Side-chain replacements in a nanobody against a bacterial cytoplasmic protein

The target is a cytoplasmic protein from bacteria: MDKYDLTAAHEAARFNRDVLEKNSKCGCFYCLKIFSPAEIEEWCPEQDEDEEVTAICPYCGIDAILPESADYPLTDEFLGAMQERWF

The starting nanobody, numbered sequentially along its chain, is: QVQLVESGGGLVQAGGSLRLSCAASGYTFSIERRGWYRQAPGKERELVAGIYIRYNHTYYADSVKGRFTISRDNAKNTVYLQMNSLKPEDTAVYYCAALAYEEKRKLYWGQGTQVTVSS

Modelled complex:
């Protein structure tokens, strides 16, 4: 776990609509569920953007969705570390 | 730093309505999201409705869409859940939540209010 940058990974939870629409897998680091981005029904805007660009978790309602990435594994262990760091 | 107090729960017959309120006090301007969750006995807590305060963006669980409405009164620091066409399966303890963006993402919970829907 120490080899992954939890701060950098946190940034992947924002502005992630385009990436998630190309992924087959994502994970929420609040409720720790791993699921298909096809289940995401709600998106929210960010900052001064009108466009809805950030995923809302369909299970817990928190904007804590991580897409697939080469920089971190989508595993229960990694999501748990993210939860501990950020919640 | 943030306290949440729910009110408006009770016993109601199927097909009836209730309005829940959640007043926030304390250091509230870092709150970015408010929401309602519910938990029936032996079940996991589940999302009911939420609102992203900055953009007034609302969202709902599929099971309540068209029946429940979340709204807010900023002057009172209060969010509401209007629950119409209530069903026995809506019976649960309802919790309000507030997500504040501080050094971490701090999620605050109320104590809960019981909603019971009888047939």
């Amino acid at each position: 776990m120490d080899k992954y940058d939890l701060t950098a990974a946190h940034e992947a939870a924002r502005f992630n609509r385009d990436v998630l629409e190309k992924n087959s897998k994502c994970g929420c680091f609040y409720c720790l569920k791993i699921f298909s981005p096809a289940e995401i029904e709600e998106w929210c805007p960010e900052q001064d953007e009108d466009e809805e660009v950030t995923a809302i978790c369909p299970y817990c309602g928190i904007d804590a969705i991580l897409p697939e990435s080469a920089d971190y594994p989508l595993t229960d262990e990694f999501l748990g570390a993210m939860q501990e760091r950020w919640f | 730093q943030v306290q949440l107090v729910e009110s408006g729960g009770g016993l109601v017959q199927a097909g009836g309505s209730l309005r829940l309120s959640c007043a926030a006090s304390g250091y509230t301007f870092s709150i970015e999201r408010r929401g309602w969750y519910r938990q029936a006995p032996g079940k996991e807590r589940e999302l009911v409705a939420g609102i992203y305060i900055r953009y007034n963006h609302t969202y709902y669980a599929d099971s309540v869409k068209g029946r429940f409405t979340i709204s807010r009164d900023n002057a009172k620091n209060t969010v509401y859940l209007q629950m119409n066409s209530l069903k026995p399966e809506d019976t649960a303890v309802y919790y309000c939540a507030a997500l504040a963006y501080e050094e971490k993402r701090k999620l605050y919970w109320g104590q809960g209010t019981q909603v019971t829907v009888s047939s």

All structures and outcomes here are computed predictions, with no binding measured.

What happens with glutamine in place of Lys104 and leucine in place of Arg105, in the binder's CDR3? Lys104 contacts target Glu84, Arg85 and Trp86. Arg105 forms a salt bridge with target Asp63, hydrogen-bonds to His10 and the Trp86 backbone, and rests on Phe87. The pair is predicted to destabilize the complex greatly. No reliable pose emerges, so losing positive charge against an acidic target is only a possible reason.

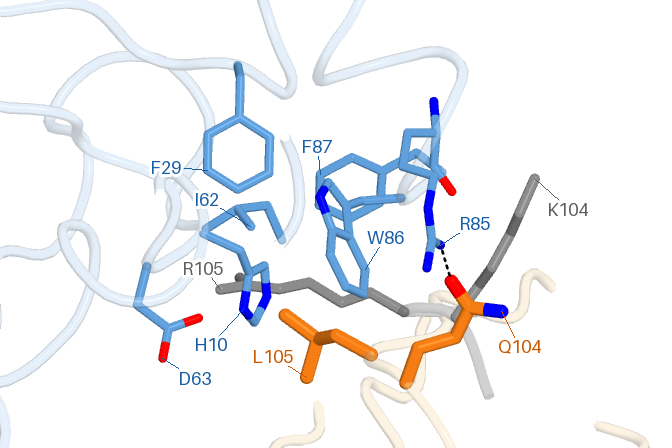
Gln104 and Leu105 near target Asp63, Trp86 and Phe87, with old side chains gray, new ones orange and target residues blue. Here and below, any dashes link polar atoms that lie close in one sampled model; a bond that most other predictions lack is treated as absent in the text.

In CDR2, Tyr52 lies against target Cys44. Does phenylalanine in place of Tyr52 make a difference? It is predicted to be tolerated, with no real change, and the starting design remains the current lead. The ring touches target Cys44 and Ile56, while binder Arg33 loses a hydrogen bond to target Gly61. The hydroxyl seems dispensable here.

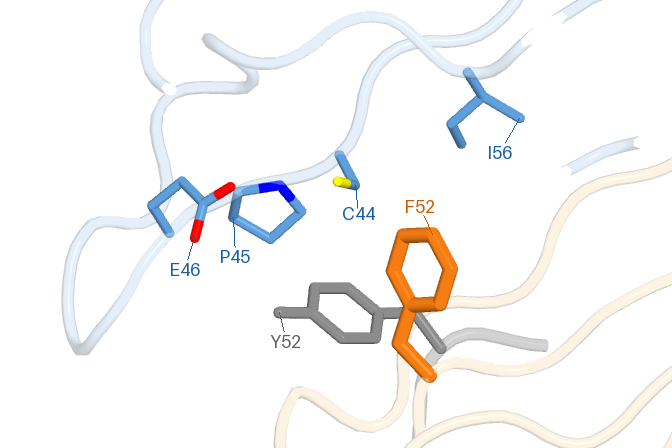
Phenylalanine in place of Tyr52, near target Cys44 and Ile56.

What about aspartate in place of Arg105, the partner of target Asp63? The modelled interaction gets much weaker. The binder's placement is uncertain, but an acid facing Asp63 would plausibly turn attraction into repulsion.

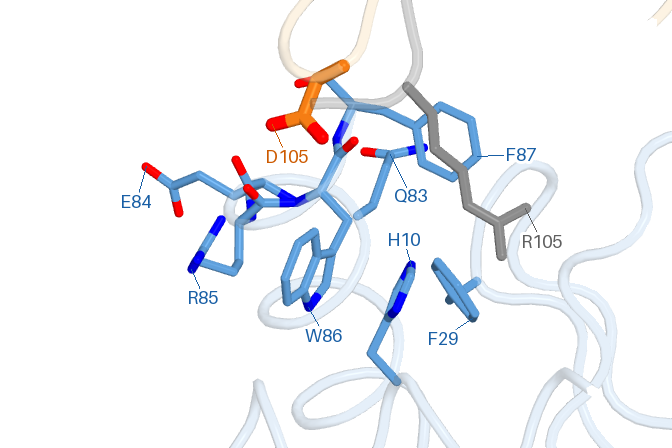
Aspartate in place of Arg105, laid onto the earlier pose near target His10, Trp86 and Phe87.

Binder Tyr59 rests on target Glu42 and Ile56 and hydrogen-bonds to the Gly61 backbone, while binder Leu99 touches target Ile62. How does the design fare with leucine in place of Tyr59 and phenylalanine in place of Leu99? The calculation disfavors this step and gives no dependable pose. Leucine lacks the hydroxyl and phenylalanine adds bulk, so either could be responsible.

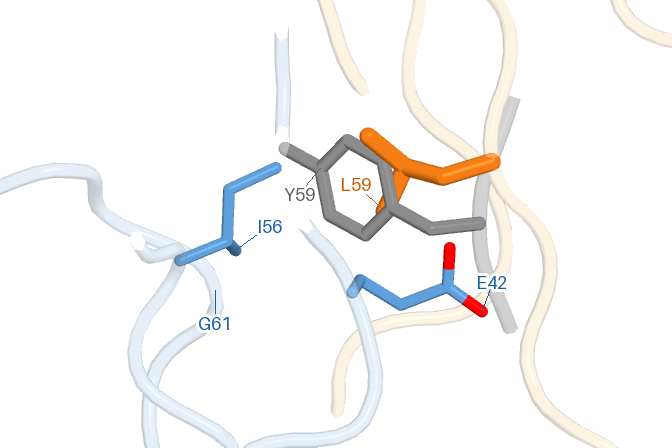
Leucine in place of Tyr59, near target Glu42, Ile56 and Gly61.

What follows from phenylalanine in place of Tyr101, which hydrogen-bonds to target Asp63, and tyrosine in place of Lys104, which lies along target Arg85 and Trp86? Together they are predicted to be damaging. The geometry is too uncertain to explain why, though both alter groups that made polar contacts.

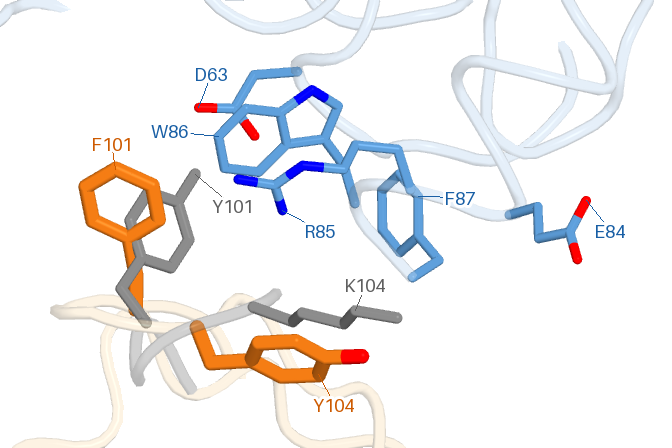
Phe101 and Tyr104, laid onto the earlier pose near target Asp63, Arg85 and Trp86.

His57 in CDR2 nestles against target Cys44, Pro45 and Glu52, with hydrogen bonds to Glu52 and the Trp43 backbone. What if glutamate stands in place of both His57 and Arg105, the partner of target Asp63? A large destabilization is predicted, with no settled pose. Both new acids would sit near target acids, making repulsion a likely cause.

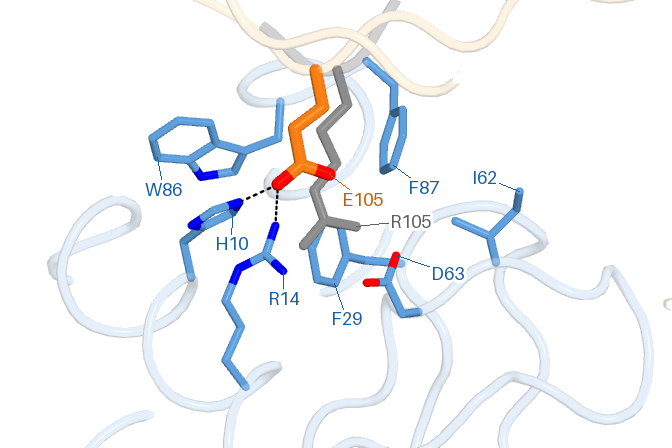
Glutamate in place of Arg105, near target His10, Arg14 and Asp63.

Leu107 in CDR3 leans on target Tyr30. How much changes with methionine in place of Leu107? The modelled interaction gets much stronger, and this design becomes the current lead. Met107 reaches target Ile62 as well as Tyr30, and binder Lys104 now touches target Phe87. The longer, flexible chain probably fills this hydrophobic patch better, outweighing hydrogen bonds lost by binder Arg33, Tyr101 and Arg105.

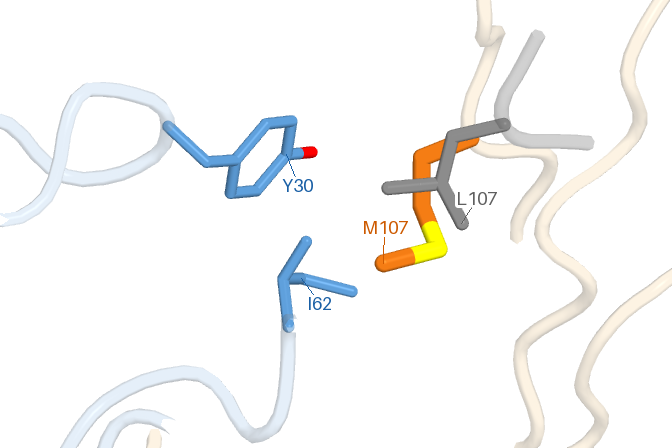
Methionine in place of Leu107, near target Tyr30 and Ile62.

With Met107 carried forward, what comes of arginine in place of Tyr59 and tyrosine in place of Arg105? Tyr59 covers target Glu42, Ile56 and Gly61, and Arg105 still pairs with target Asp63. The calculation strongly disfavors the combination and cannot place the binder with confidence. Losing the ring at 59, the charge at 105, or both may be the reason.

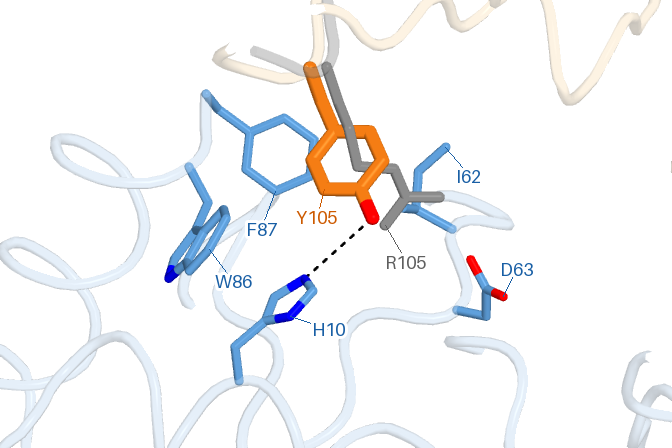
Tyrosine in place of Arg105, near target His10, Asp63 and Trp86.

Consider isoleucine in place of Arg105 alone. Where does that leave a position that contacts target Asp63, Trp86 and Phe87? The replacement is predicted to be very damaging. Ile105 keeps the backbone hydrogen bond to Trp86 and the contact with Phe87, which points to the missing salt bridge as the cost.

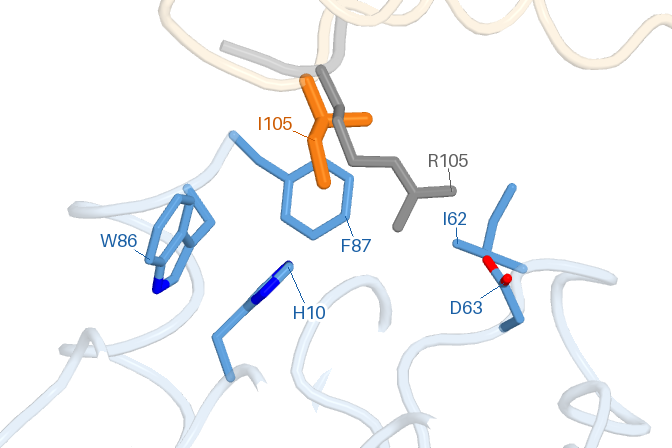
Isoleucine in place of Arg105, near target Asp63, Trp86 and Phe87.

And what does tyrosine in place of Arg105 do by itself, among those same neighbors? The modelled interaction gets weaker, though less so than with isoleucine. Tyr105 keeps the backbone bond, hydrogen-bonds to target His10 and spreads over His10, Trp86 and Phe87. These contacts may partly make up for the salt bridge.

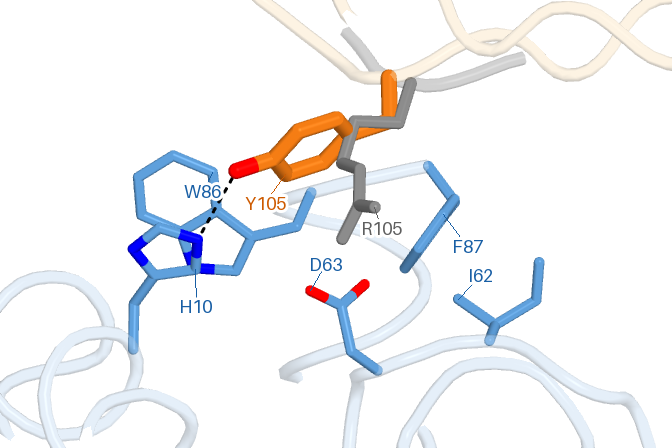
Tyrosine in place of Arg105, near target His10, Trp86 and Phe87.

In the current lead, Arg33 of CDR1 touches target Ile62, and Tyr52 meets target Ile56 while hydrogen-bonding to Gly61 and Asp63. What is the effect of methionine in place of Arg33 with arginine in place of Tyr52? The step is predicted to stabilize the complex, and both replacements enter the current lead. Arg52 lies against target Cys44 and forms a salt bridge with Asp63, while Met33 only grazes Gly61 and Ile62. The positive charge may be better placed at 52, although neither replacement is tested alone.

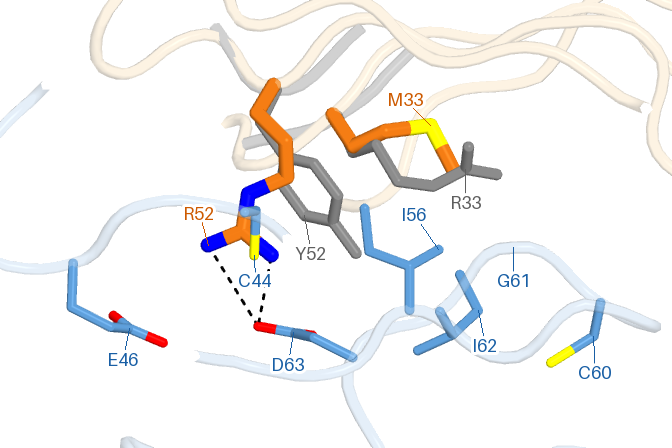
Met33 and Arg52 near target Cys44, Ile62 and Asp63.

Binder His57 still bonds to the target's Trp43 backbone and fits against Cys44, Pro45 and Glu52. How does isoleucine in place of His57 compare? It is strongly disfavored by the calculation. Of those contacts only Pro45 remains, suggesting that a branched hydrocarbon cannot stand in for a flat, hydrogen-bonding ring.

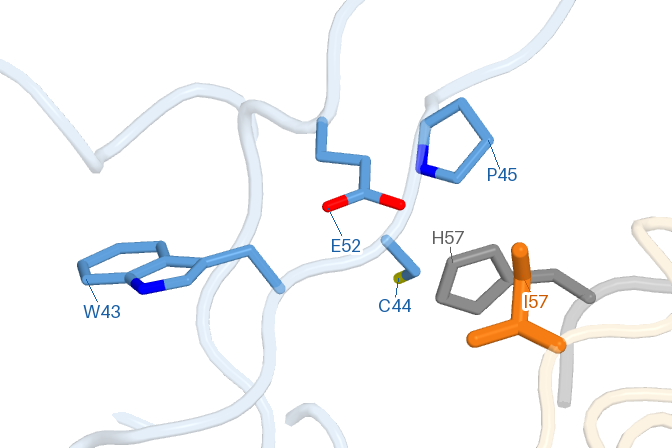
Isoleucine in place of His57, near target Trp43, Cys44, Pro45 and Glu52.

What about asparagine in place of Arg52, which pairs with target Asp63, and proline in place of Tyr59, which covers target Glu42, Ile56 and Gly61? The modelled interaction weakens sharply. Asn52 hardly reaches the target, and Pro59 retains only Glu42. Both are probably too short, and proline may also strain the binder's backbone.

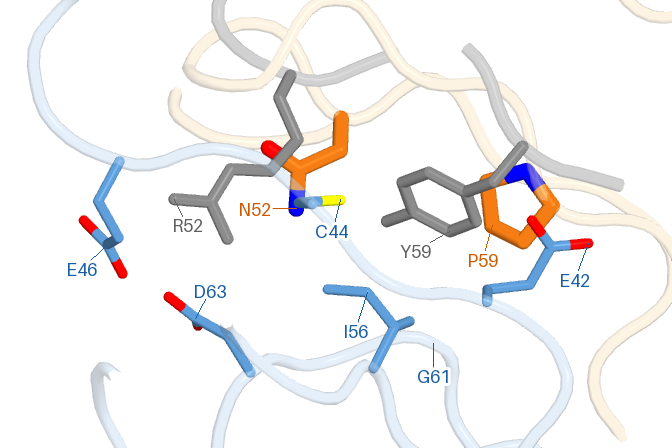
Asn52 and Pro59 near target Glu42, Ile56, Gly61 and Asp63.

Binder Leu99 touches target Ile62, while Lys104 bonds to the target's Glu84 backbone and runs along Arg85, Trp86 and Phe87. What results from isoleucine in place of Leu99 and serine in place of Lys104? The pair is predicted to be highly damaging. Ile99 still meets Ile62, but Ser104 keeps only Trp86, and binder Glu44 loses its salt bridge with target Lys33. The shortening at 104 looks the likelier cause, though this step does not isolate it.

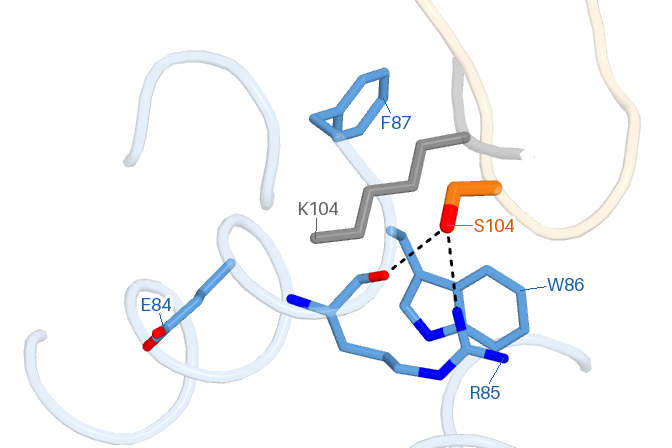
Serine in place of Lys104, near target Glu84, Arg85, Trp86 and Phe87.

Binder Arg52 and Arg105 both pair with target Asp63. How do tyrosine in place of Arg52 and lysine in place of Arg105 fare? They are predicted to destabilize the complex severely. Tyr52 hydrogen-bonds to target Gly61 and Asp63, and Lys105 holds on to Trp86 and Phe87, but neither forms a salt bridge. Charge alone may not suffice at 105 without arginine's reach and broad tip.

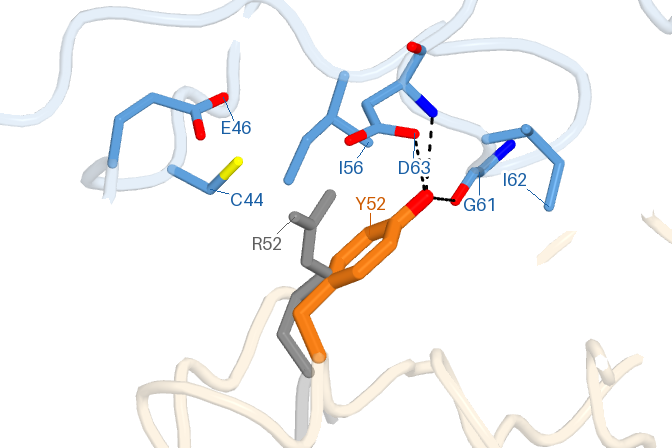
Tyrosine in place of Arg52, near target Ile56, Gly61 and Asp63.

What if tyrosine in place of Arg52 comes instead with histidine in place of Tyr59, altering the partners of target Asp63 and Gly61? The calculation disfavors this step. Tyr52 bonds to the backbone of both but cannot form the salt bridge, and His59 touches target Glu42 and Ile56 but loses Gly61. Either loss could contribute.

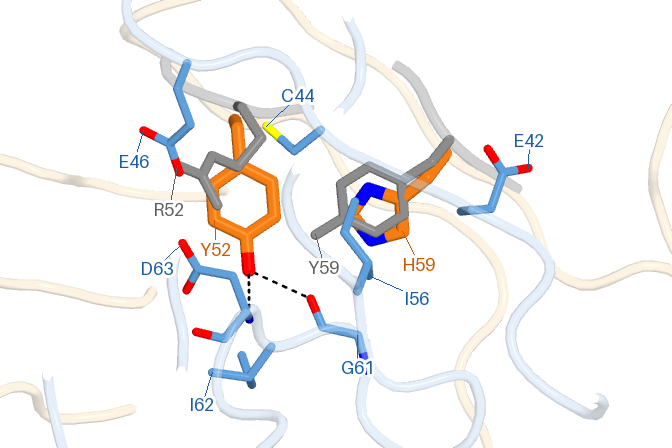
Tyr52 and His59 near target Glu42, Ile56, Gly61 and Asp63.

Binder Met33 only brushes target Gly61 and Ile62, whereas Arg105 engages Asp63, Trp86 and Phe87. What happens with valine in place of Met33 and tyrosine in place of Arg105? The modelled interaction gets far weaker. Val33 makes no lasting contact, and Tyr105 trades the salt bridge for hydrogen bonds to target His10 and Arg14. Tyrosine alone costs less in an earlier design, so valine or the changed surroundings may add to the penalty.

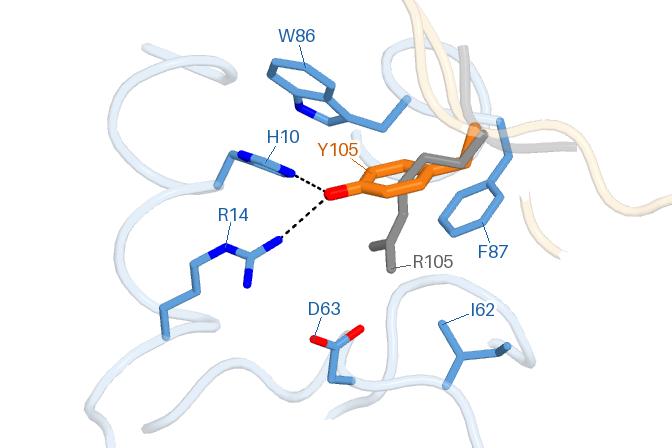
Tyrosine in place of Arg105, near target His10, Arg14 and Trp86.

Arg54 in CDR2 hydrogen-bonds to the backbone of target Glu46. Does isoleucine in place of Arg54 matter? It is predicted to be tolerated, with essentially no change, and is not carried forward. Ile54 scarcely meets Glu46, while binder Arg52 gains a hydrogen bond to the target's Pro45 backbone, which may offset the loss.

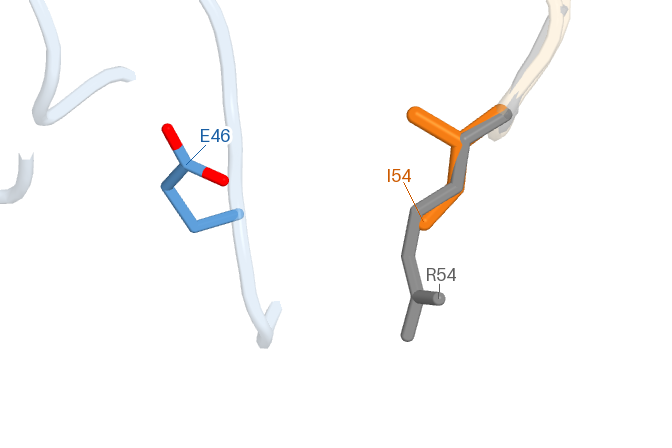
Isoleucine in place of Arg54, near target Glu46.

The best design overall carries Met33, Arg52 and Met107. Its interface is confidently modelled, and its predicted interaction is much stronger than that of the starting nanobody.

Its sequence is: QVQLVESGGGLVQAGGSLRLSCAASGYTFSIEMRGWYRQAPGKERELVAGIRIRYNHTYYADSVKGRFTISRDNAKNTVYLQMNSLKPEDTAVYYCAALAYEEKRKMYWGQGTQVTVSS

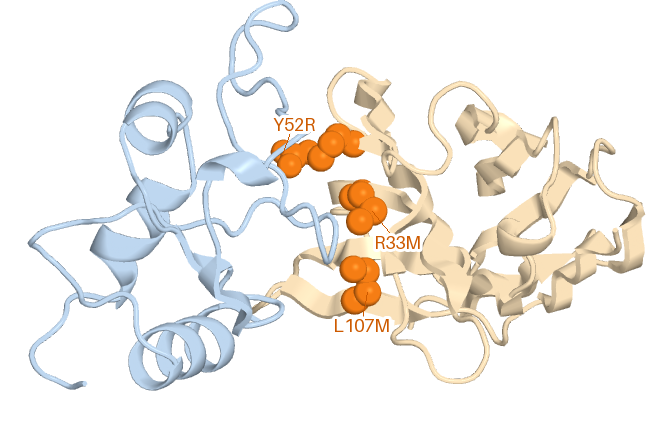
The final complex, with the target pale blue, the binder pale orange and side chains that differ from the start as orange spheres.

What, then, does this target want from a binder? The predictions favor arginines at binder positions 52 and 105, both paired with target Asp63. The case is firmest at 105, where every replacement tried alone is disfavored, while Arg52 is favored in company with Met33. They also favor methionine at 107, spanning target Tyr30 and Ile62, and histidine at 57, bonded to the target's Trp43 backbone. On the less direct evidence of paired replacements, they favor keeping Tyr59 over target Ile56 and Gly61, and the long Lys104 along the target's C-terminal end.

Position 54 appears to have some latitude. The replacements to avoid, by these calculations, are those that put acids opposite the target's acidic loops, give up a salt bridge to Asp63, or leave positions 57, 59 and 104 with side chains too short to both pack and hydrogen-bond.